Scientist: A leucine sits between a serine and a threonine in a loop of our target, a predicted lipoprotein with a conserved Yx(FWY)xxD motif from Amycolatopsis xylanica.

The target sequence, possibly a single domain, is: MWWRGDDPVAPIVVGGRAVQAPVTEQLSATPQVPPPAAKPAPSAPARIAAVRLPTLGNAVVDGDGAVLYRYDRDSARPSMSACVDACTRTWPPVLTAGTPVAVGIDPRLVGTIPRADGTWQVTLGGWPLYRNATASPGKWTGQGVSLTWFAVGPDGSENLNGLPASPTG

The starting design, an 85-residue minibinder, is: NIDLDELLANPDLYKDSSIPKLEEVYEAIRLEYLYYTKKMKELEALGEKNVKENPSYRKYYKRHRRLGALGIHIKAQIHAKKAAQ

Modelled complex:
Amino acid sequence: MWWRGDDPVAPIVVGGRAVQAPVTEQLSATPQVPPPAAKPAPSAPARIAAVRLPTLGNAVVDGDGAVLYRYDRDSARPSMSACVDACTRTWPPVLTAGTPVAVGIDPRLVGTIPRADGTWQVTLGGWPLYRNATASPGKWTGQGVSLTWFAVGPDGSENLNGLPASPTG
Amino acid sequence: NIDLDELLANPDLYKDSSIPKLEEVYEAIRLEYLYYTKKMKELEALGEKNVKENPSYRKYYKRHRRLGALGIHIKAQIHAKKAAQ
Repeated sequence: MWWRGDDPVAPIVVGGRAVQAPVTEQLSATPQVPPPAAKPAPSAPARIAAVRLPTLGNAVVDGDGAVLYRYDRDSARPSMSACVDACTRTWPPVLTAGTPVAVGIDPRLVGTIPRADGTWQVTLGGWPLYRNATASPGKWTGQGVSLTWFAVGPDGSENLNGLPASPTG
Repeated sequence: NIDLDELLANPDLYKDSSIPKLEEVYEAIRLEYLYYTKKMKELEALGEKNVKENPSYRKYYKRHRRLGALGIHIKAQIHAKKAAQ
């Protein structure tokens, strides 16, 4: 279950969305608590798995079977996400609590990067990973979107299959 | 700068070009691809029952598909050159 992006403020809102990266407060023990996060904070390690799908071929999915994507505007070396704010409503980052669990993927290729909101995003081959907000298991509706979003292979490389006639399933 | 109709007719036109040139070509394709994405979404937003039967939509869809395939072709050339470096 993912957050609806920039959800409107909860009943207790402090200054919109930008406040809640883990802050080091030297002056007060009172936490700078944001409204309920736009995304549920993960309580367990993310799960990712290499799979082979019809038409799309070698891909990586999350624990729910949703195809995962990388973004051309990101960087793998160094690992950096360029998808912030409204971008994350369409492309929710794959978040983890602790070391991700990887199946069929070399664990040395799996990493994490911090996001400004204090969450940790899974990377593969250095590339930050995302869901597409319209995801359904076994579908790849995010494939080739804007010609900047592509599914990933088990090493984090771009999967160029399933285009331009992106199958619905 | 980049003549996309010429490139659609000859997808290998830039195959021997530098990686920065190929990336410039890819960006030109991407911008045109997004233009047709926008045109199709505008028609979809009008709420027509069978928007995919709309002649303008079908024309945009056909070109959108060709540009997408062209983009993948250029991206594959970029990947191949990077692997050979």

How do they meet?

Colleague: Every structure and outcome here is computed, so even plausible effects on binding remain unmeasured. That leucine is L147. The binder's second helix lays Y26, R30, Y33 and L34 along its loop, while E27 pairs with target R73. The third helix brings I72, K75 and H79 to a patch around target F150, E158 and L160.

Scientist: Is R30→E + H79→N expected to increase affinity for the target?

Colleague: No, a large decrease is expected. Binder E30 replaces a like-charge encounter with a salt bridge to target R73, but it gives up packing on S146 and L147, and binder E27 loses its own bridge as the pose shifts. N79 keeps the hydrogen bond to target E158 without histidine's packing. The lost packing may outweigh the better charge match.

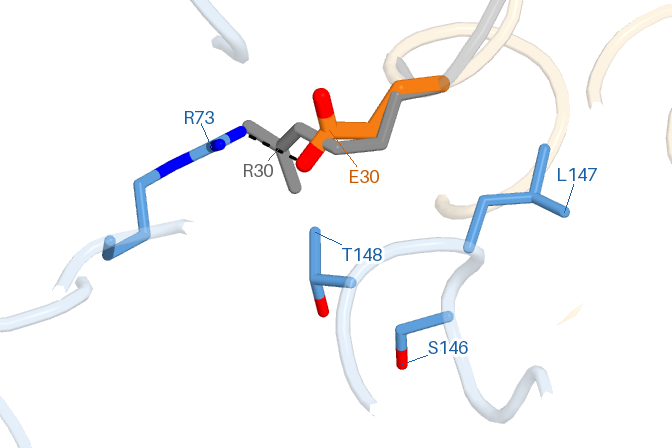
R30→E near target R73, S146, L147 and T148, with the old side chain gray, the new one orange and target residues blue. These views use one predicted model apiece and draw its polar contacts as dashes; the text goes by what most predictions agree on, which may be fewer bonds.

Scientist: Is the H64→Y mutant predicted to bind more weakly than the running best, still our starting design, or more strongly?

Colleague: More strongly, by the prediction, so it becomes the running best. On the binder's third helix, H64 has no steady contact. With a shift in pose, tyrosine reaches target S166 and P167. Aromatic rings pack well against proline, which may explain the gain.

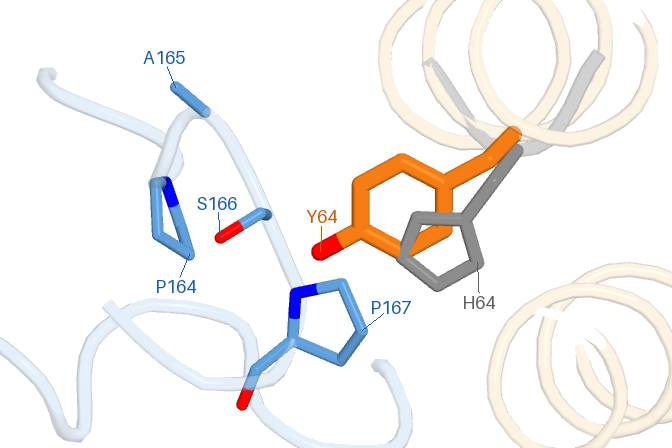
H64→Y beside target P164, A165, S166 and P167.

Scientist: For predicted binding, is Y33→Q an upgrade or a downgrade?

Colleague: A predicted downgrade. The binder's tyrosine covers target S146 and L147, whereas glutamine reaches only L147, and neighboring binder L34 loses S146 too. A flexible polar chain seems a poor substitute for a flat ring here.

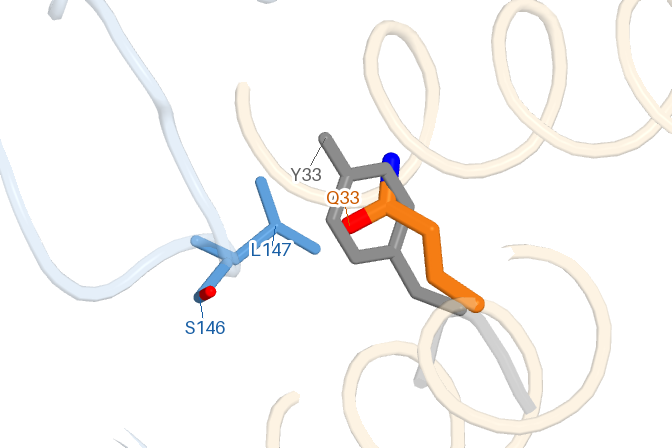
Y33→Q beside target S146 and L147.

Scientist: Is Y26→Q expected to raise affinity?

Colleague: No, the expected drop is large. Binder Y26 hydrogen-bonds to the backbone of target L147, and the shorter glutamine finds no lasting contact. Binder R30 also loses its packing on L147, and K75 its packing on E158. A new bond from binder Y61 to the target's A165 backbone apparently cannot compensate.

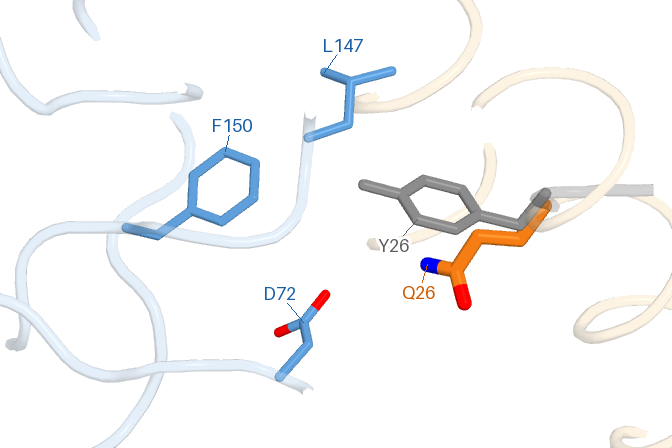
Y26→Q with target D72, L147 and F150.

Scientist: Would G68→Q + I72→Y be expected to bind more weakly or more strongly?

Colleague: More weakly, the predictions suggest. Binder Q68 only grazes the target. Y72 trades isoleucine's contact with target L160 for G144, L147 and P164, including a backbone hydrogen bond to G144. The pose shifts, binder R65 gains target A165 and P167, and L34 loses S146. With so much gained, the contacts don't readily explain the decline.

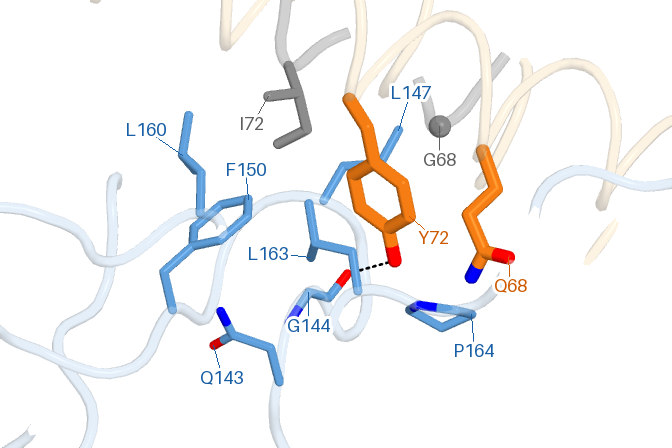
G68→Q + I72→Y among target G144, L147, F150, L160, L163 and P164.

Scientist: Is I29→F + K41→R an upgrade or a downgrade?

Colleague: A downgrade, as modelled. Both sit on the binder's second helix, at the fringe of the interface. Phenylalanine loses isoleucine's faint touch on target L147, and arginine, like lysine, only brushes the P167 region. The pose shifts, but these marginal contacts offer no clear cause.

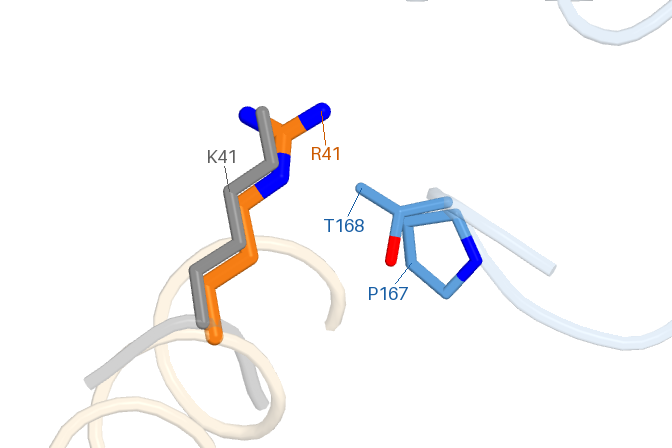
K41→R near target P167 and T168.

Scientist: Is higher affinity expected from G71→F + K75→I?

Colleague: No, far lower affinity is expected, and the mutant has no reliable placement on the target. In the running best, binder K75 forms salt bridges with target D72 and E158 while its hydrocarbon stem lies against F150 and L160. Isoleucine cannot supply that charge. Phenylalanine also adds bulk where binder G71 skims target L147, so either edit could be responsible.

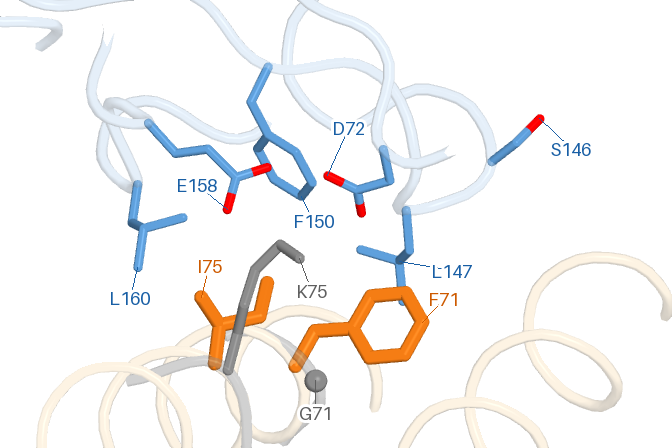
G71→F + K75→I laid onto the earlier pose, with target D72, L147, F150, E158 and L160.

Scientist: Would K41→L + I72→S come out weaker or stronger in the predictions?

Colleague: Probably neither; predicted binding is roughly equal, and the running best stays. Binder position 41 remains peripheral. Serine gives up isoleucine's packing on target F150, L160 and L163, but hydrogen-bonds to the L160 backbone. In the shifted pose, binder Y33 also bonds to the target's G144 backbone, so polar gains may offset the hydrophobic loss.

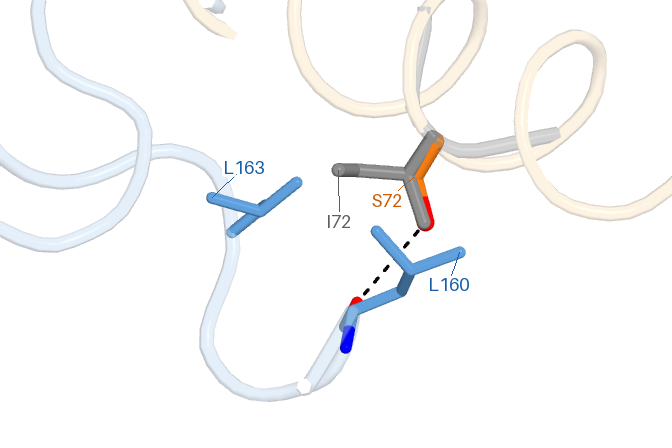
I72→S beside target L160 and L163.

Scientist: Does Y33→F + G68→Y count as an upgrade or a downgrade?

Colleague: A predicted upgrade, and both edits carry forward. Binder F33 keeps the packing on target S146 and L147 without a hydroxyl. Y68 fills space that glycine left open, reaching target G144, L147 and P164, although binder I72 loses L163. The added ring is a plausible source of the gain, but neither edit appears alone.

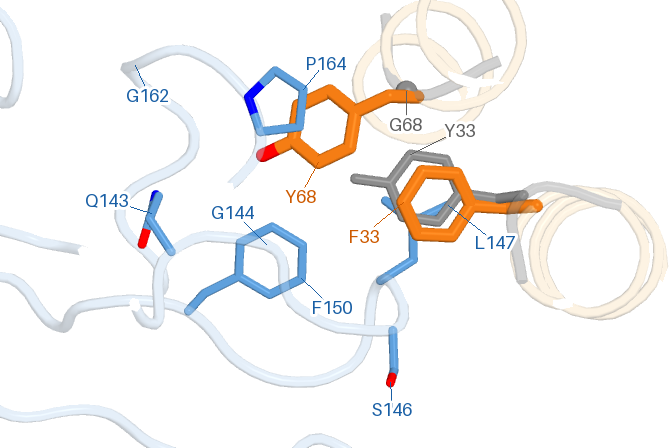
Y33→F + G68→Y with target G144, S146, L147 and P164.

Scientist: Is L34→T + K75→N expected to improve affinity?

Colleague: No, a steep fall is expected. Threonine loses the binder's L34 contact with target S146. The short, neutral N75 loses the salt bridges to target D72 and E158 and bonds instead to the T168 backbone, in a different pose altogether. That suggests the lysine helps position the binder, though the threonine may contribute to the fall.

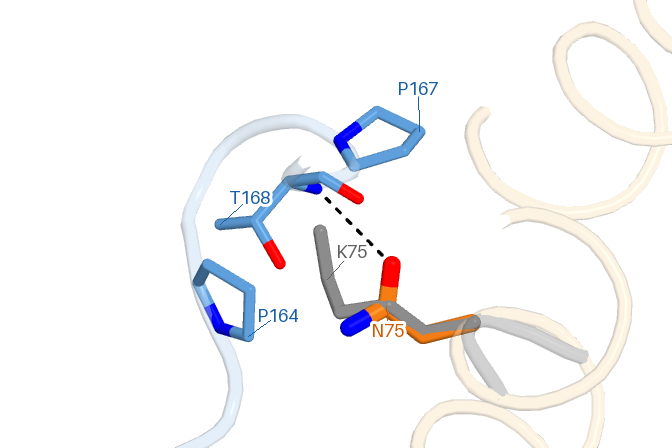
K75→N with target P164, P167 and T168.

Scientist: Is F33→G predicted to bind more weakly or more strongly?

Colleague: Much more weakly, as computed. Removing the binder's ring leaves position 33 with no stable hold on target S146 or L147. Glycine also tends to destabilize helices, which could add to the cost.

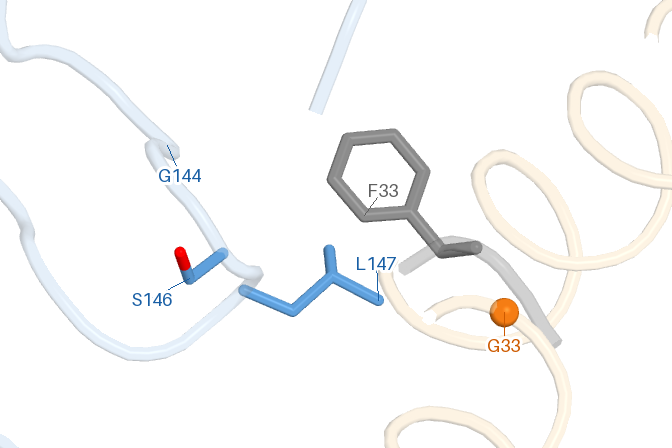
F33→G near target G144, S146 and L147.

Scientist: And E44→S + A69→K, upgrade or downgrade?

Colleague: A computed upgrade, and this mutant becomes the running best. Binder S44 packs on target T168 as glutamate did, and position 69 makes no steady contact before or after. The gains lie elsewhere: binder K52 bonds to the target's G169 backbone, and Y57 bonds to and packs on T168. Perhaps the smaller serine lets the target's tail settle closer, but the edits' shares can't be separated.

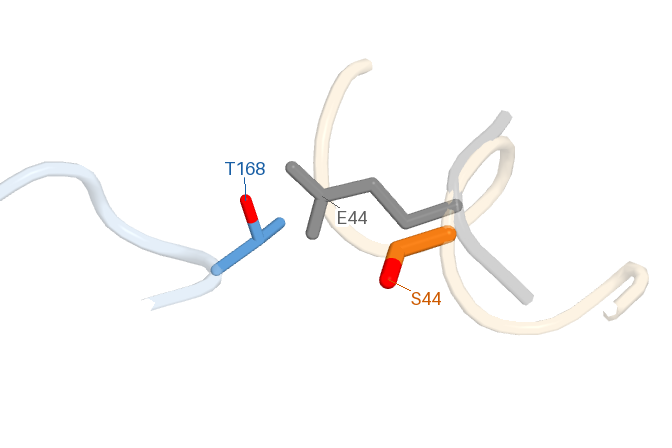
E44→S beside target T168.

Scientist: Is an increase in affinity expected from R30→H + G71→V?

Colleague: No, a large decrease is expected. Binder H30 bonds to the backbone of target S146 and L147 but loses T148, while V71 packs on L147. The pose shifts, and binder Y68 gains contacts along target P164 to P167. Meanwhile binder Y26 loses its packing on L147, E27 its bridge to R73, and L34 its contact with S146. The new contacts seem to come at the second helix's expense.

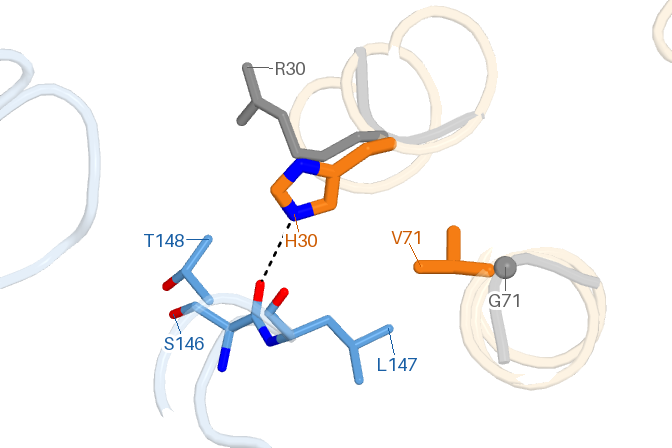
R30→H + G71→V with target S146, L147 and T148.

Scientist: Would the reversal Y64→H be expected to bind more weakly or more strongly?

Colleague: Probably neither; it is modelled as about equal, and the tyrosine stays. Binder Y64 now packs on target P164 and P167 and bonds to the A165 backbone, while histidine merely grazes P167. Binder K52 loses its bond to G169, and Y68 gains L163. Tyrosine's earlier advantage may have faded because the edits kept since then provide other support nearby.

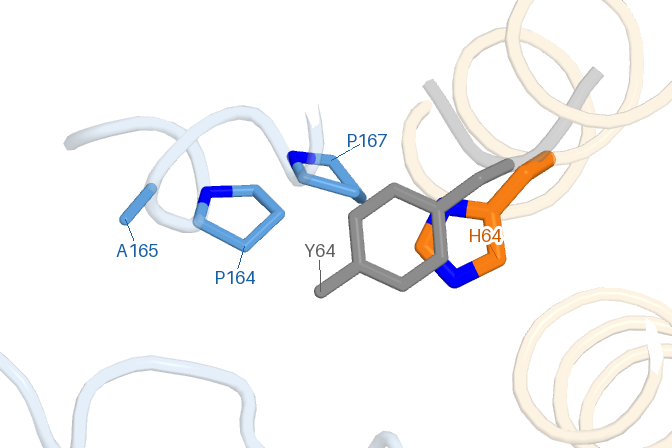
Y64→H beside target P164, A165 and P167.

Scientist: Is L67→E an upgrade or a downgrade?

Colleague: Neither; the prediction is a sideways move, and leucine stays. Both side chains on the binder's third helix scarcely reach target L147, probably too remote for the added charge to matter.

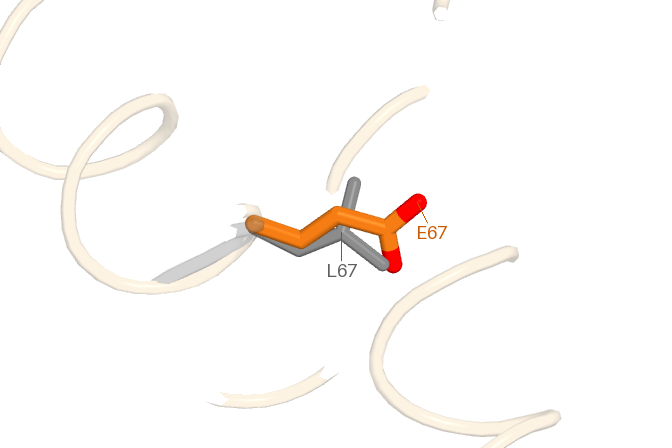
L67→E, with no target residue close enough to be drawn.

Scientist: Is Y57→R + K75→E expected to strengthen binding?

Colleague: No, it is expected to weaken sharply, with no dependable pose emerging. The edits remove binder Y57, which hydrogen-bonds to target S166 and T168, and reverse the charge facing target D72 and E158. Repulsion between acids is a reasonable suspect, though the tyrosine's loss may matter too.

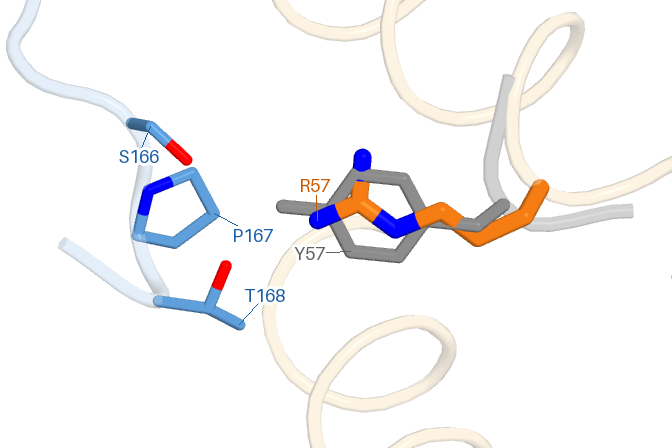
Y57→R laid onto the earlier pose, with target S166, P167 and T168.

Scientist: Is F33→W + L67→Q predicted to bind more weakly or more strongly?

Colleague: More weakly, by the prediction. Binder W33 covers the same target residues as phenylalanine, S146 and L147, while Q67 loses a faint contact with L147. Binder Y68 gains L163, but Y57 stops packing on T168. Since position 67 tolerates glutamate, tryptophan's bulk is the likelier cause, though that is only an inference.

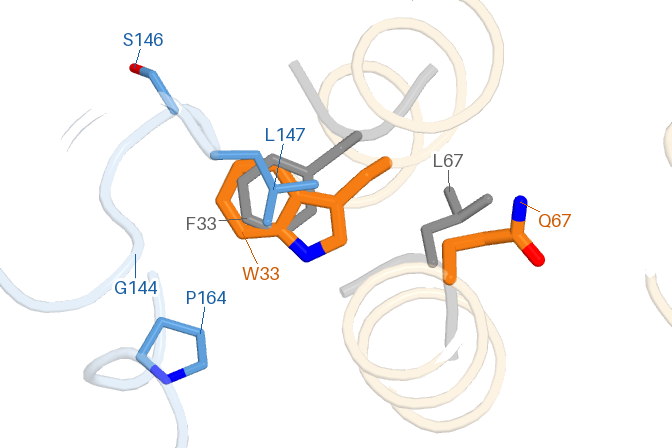
F33→W + L67→Q with target G144, S146, L147 and P164.

Scientist: Which design is best overall?

Colleague: The one carrying Y33→F + E44→S + H64→Y + G68→Y + A69→K. It is predicted to bind far better than the start, with a confidently modelled interface.

Its sequence is: NIDLDELLANPDLYKDSSIPKLEEVYEAIRLEFLYYTKKMKELSALGEKNVKENPSYRKYYKRYRRLYKLGIHIKAQIHAKKAAQ

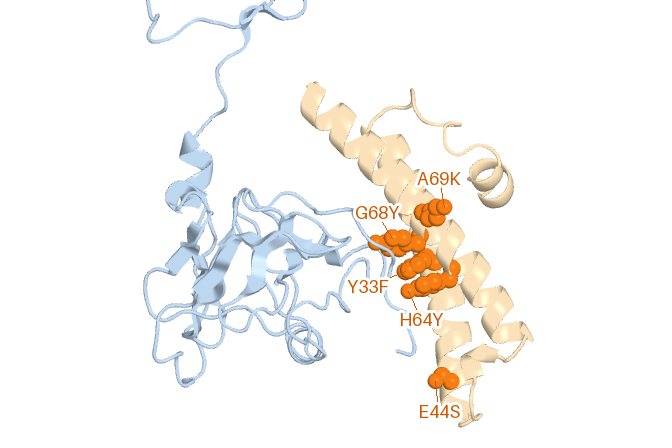
The final complex, with the target pale blue, the binder pale orange and side chains that differ from the start as orange spheres.

Scientist: So what does this target want from a binder?

Colleague: The predictions favor aromatic rings around target L147: tyrosine at binder position 26 to reach the backbone, phenylalanine or tyrosine at 33, and tyrosine at 68. They favor keeping binder R30 along that loop despite the nearby target R73, which binder E27 already pairs with. At binder 75 they favor lysine, long and positive, to meet target D72 and E158 across F150 and L160. Every mutant replacing it fares far worse, although each carries another edit.

Along the target's tail, the favored design offers binder Y57, Y64 and K52 for hydrogen bonds, with a small serine at 44. Binder 67 looks forgiving, as do 64 and 72 in some settings. The predictions argue against stripping the rings from binder 26 or 33 and, less certainly, against tryptophan at 33, bulk at 71, or any new contact that pulls the second helix from its hold on the L147 loop.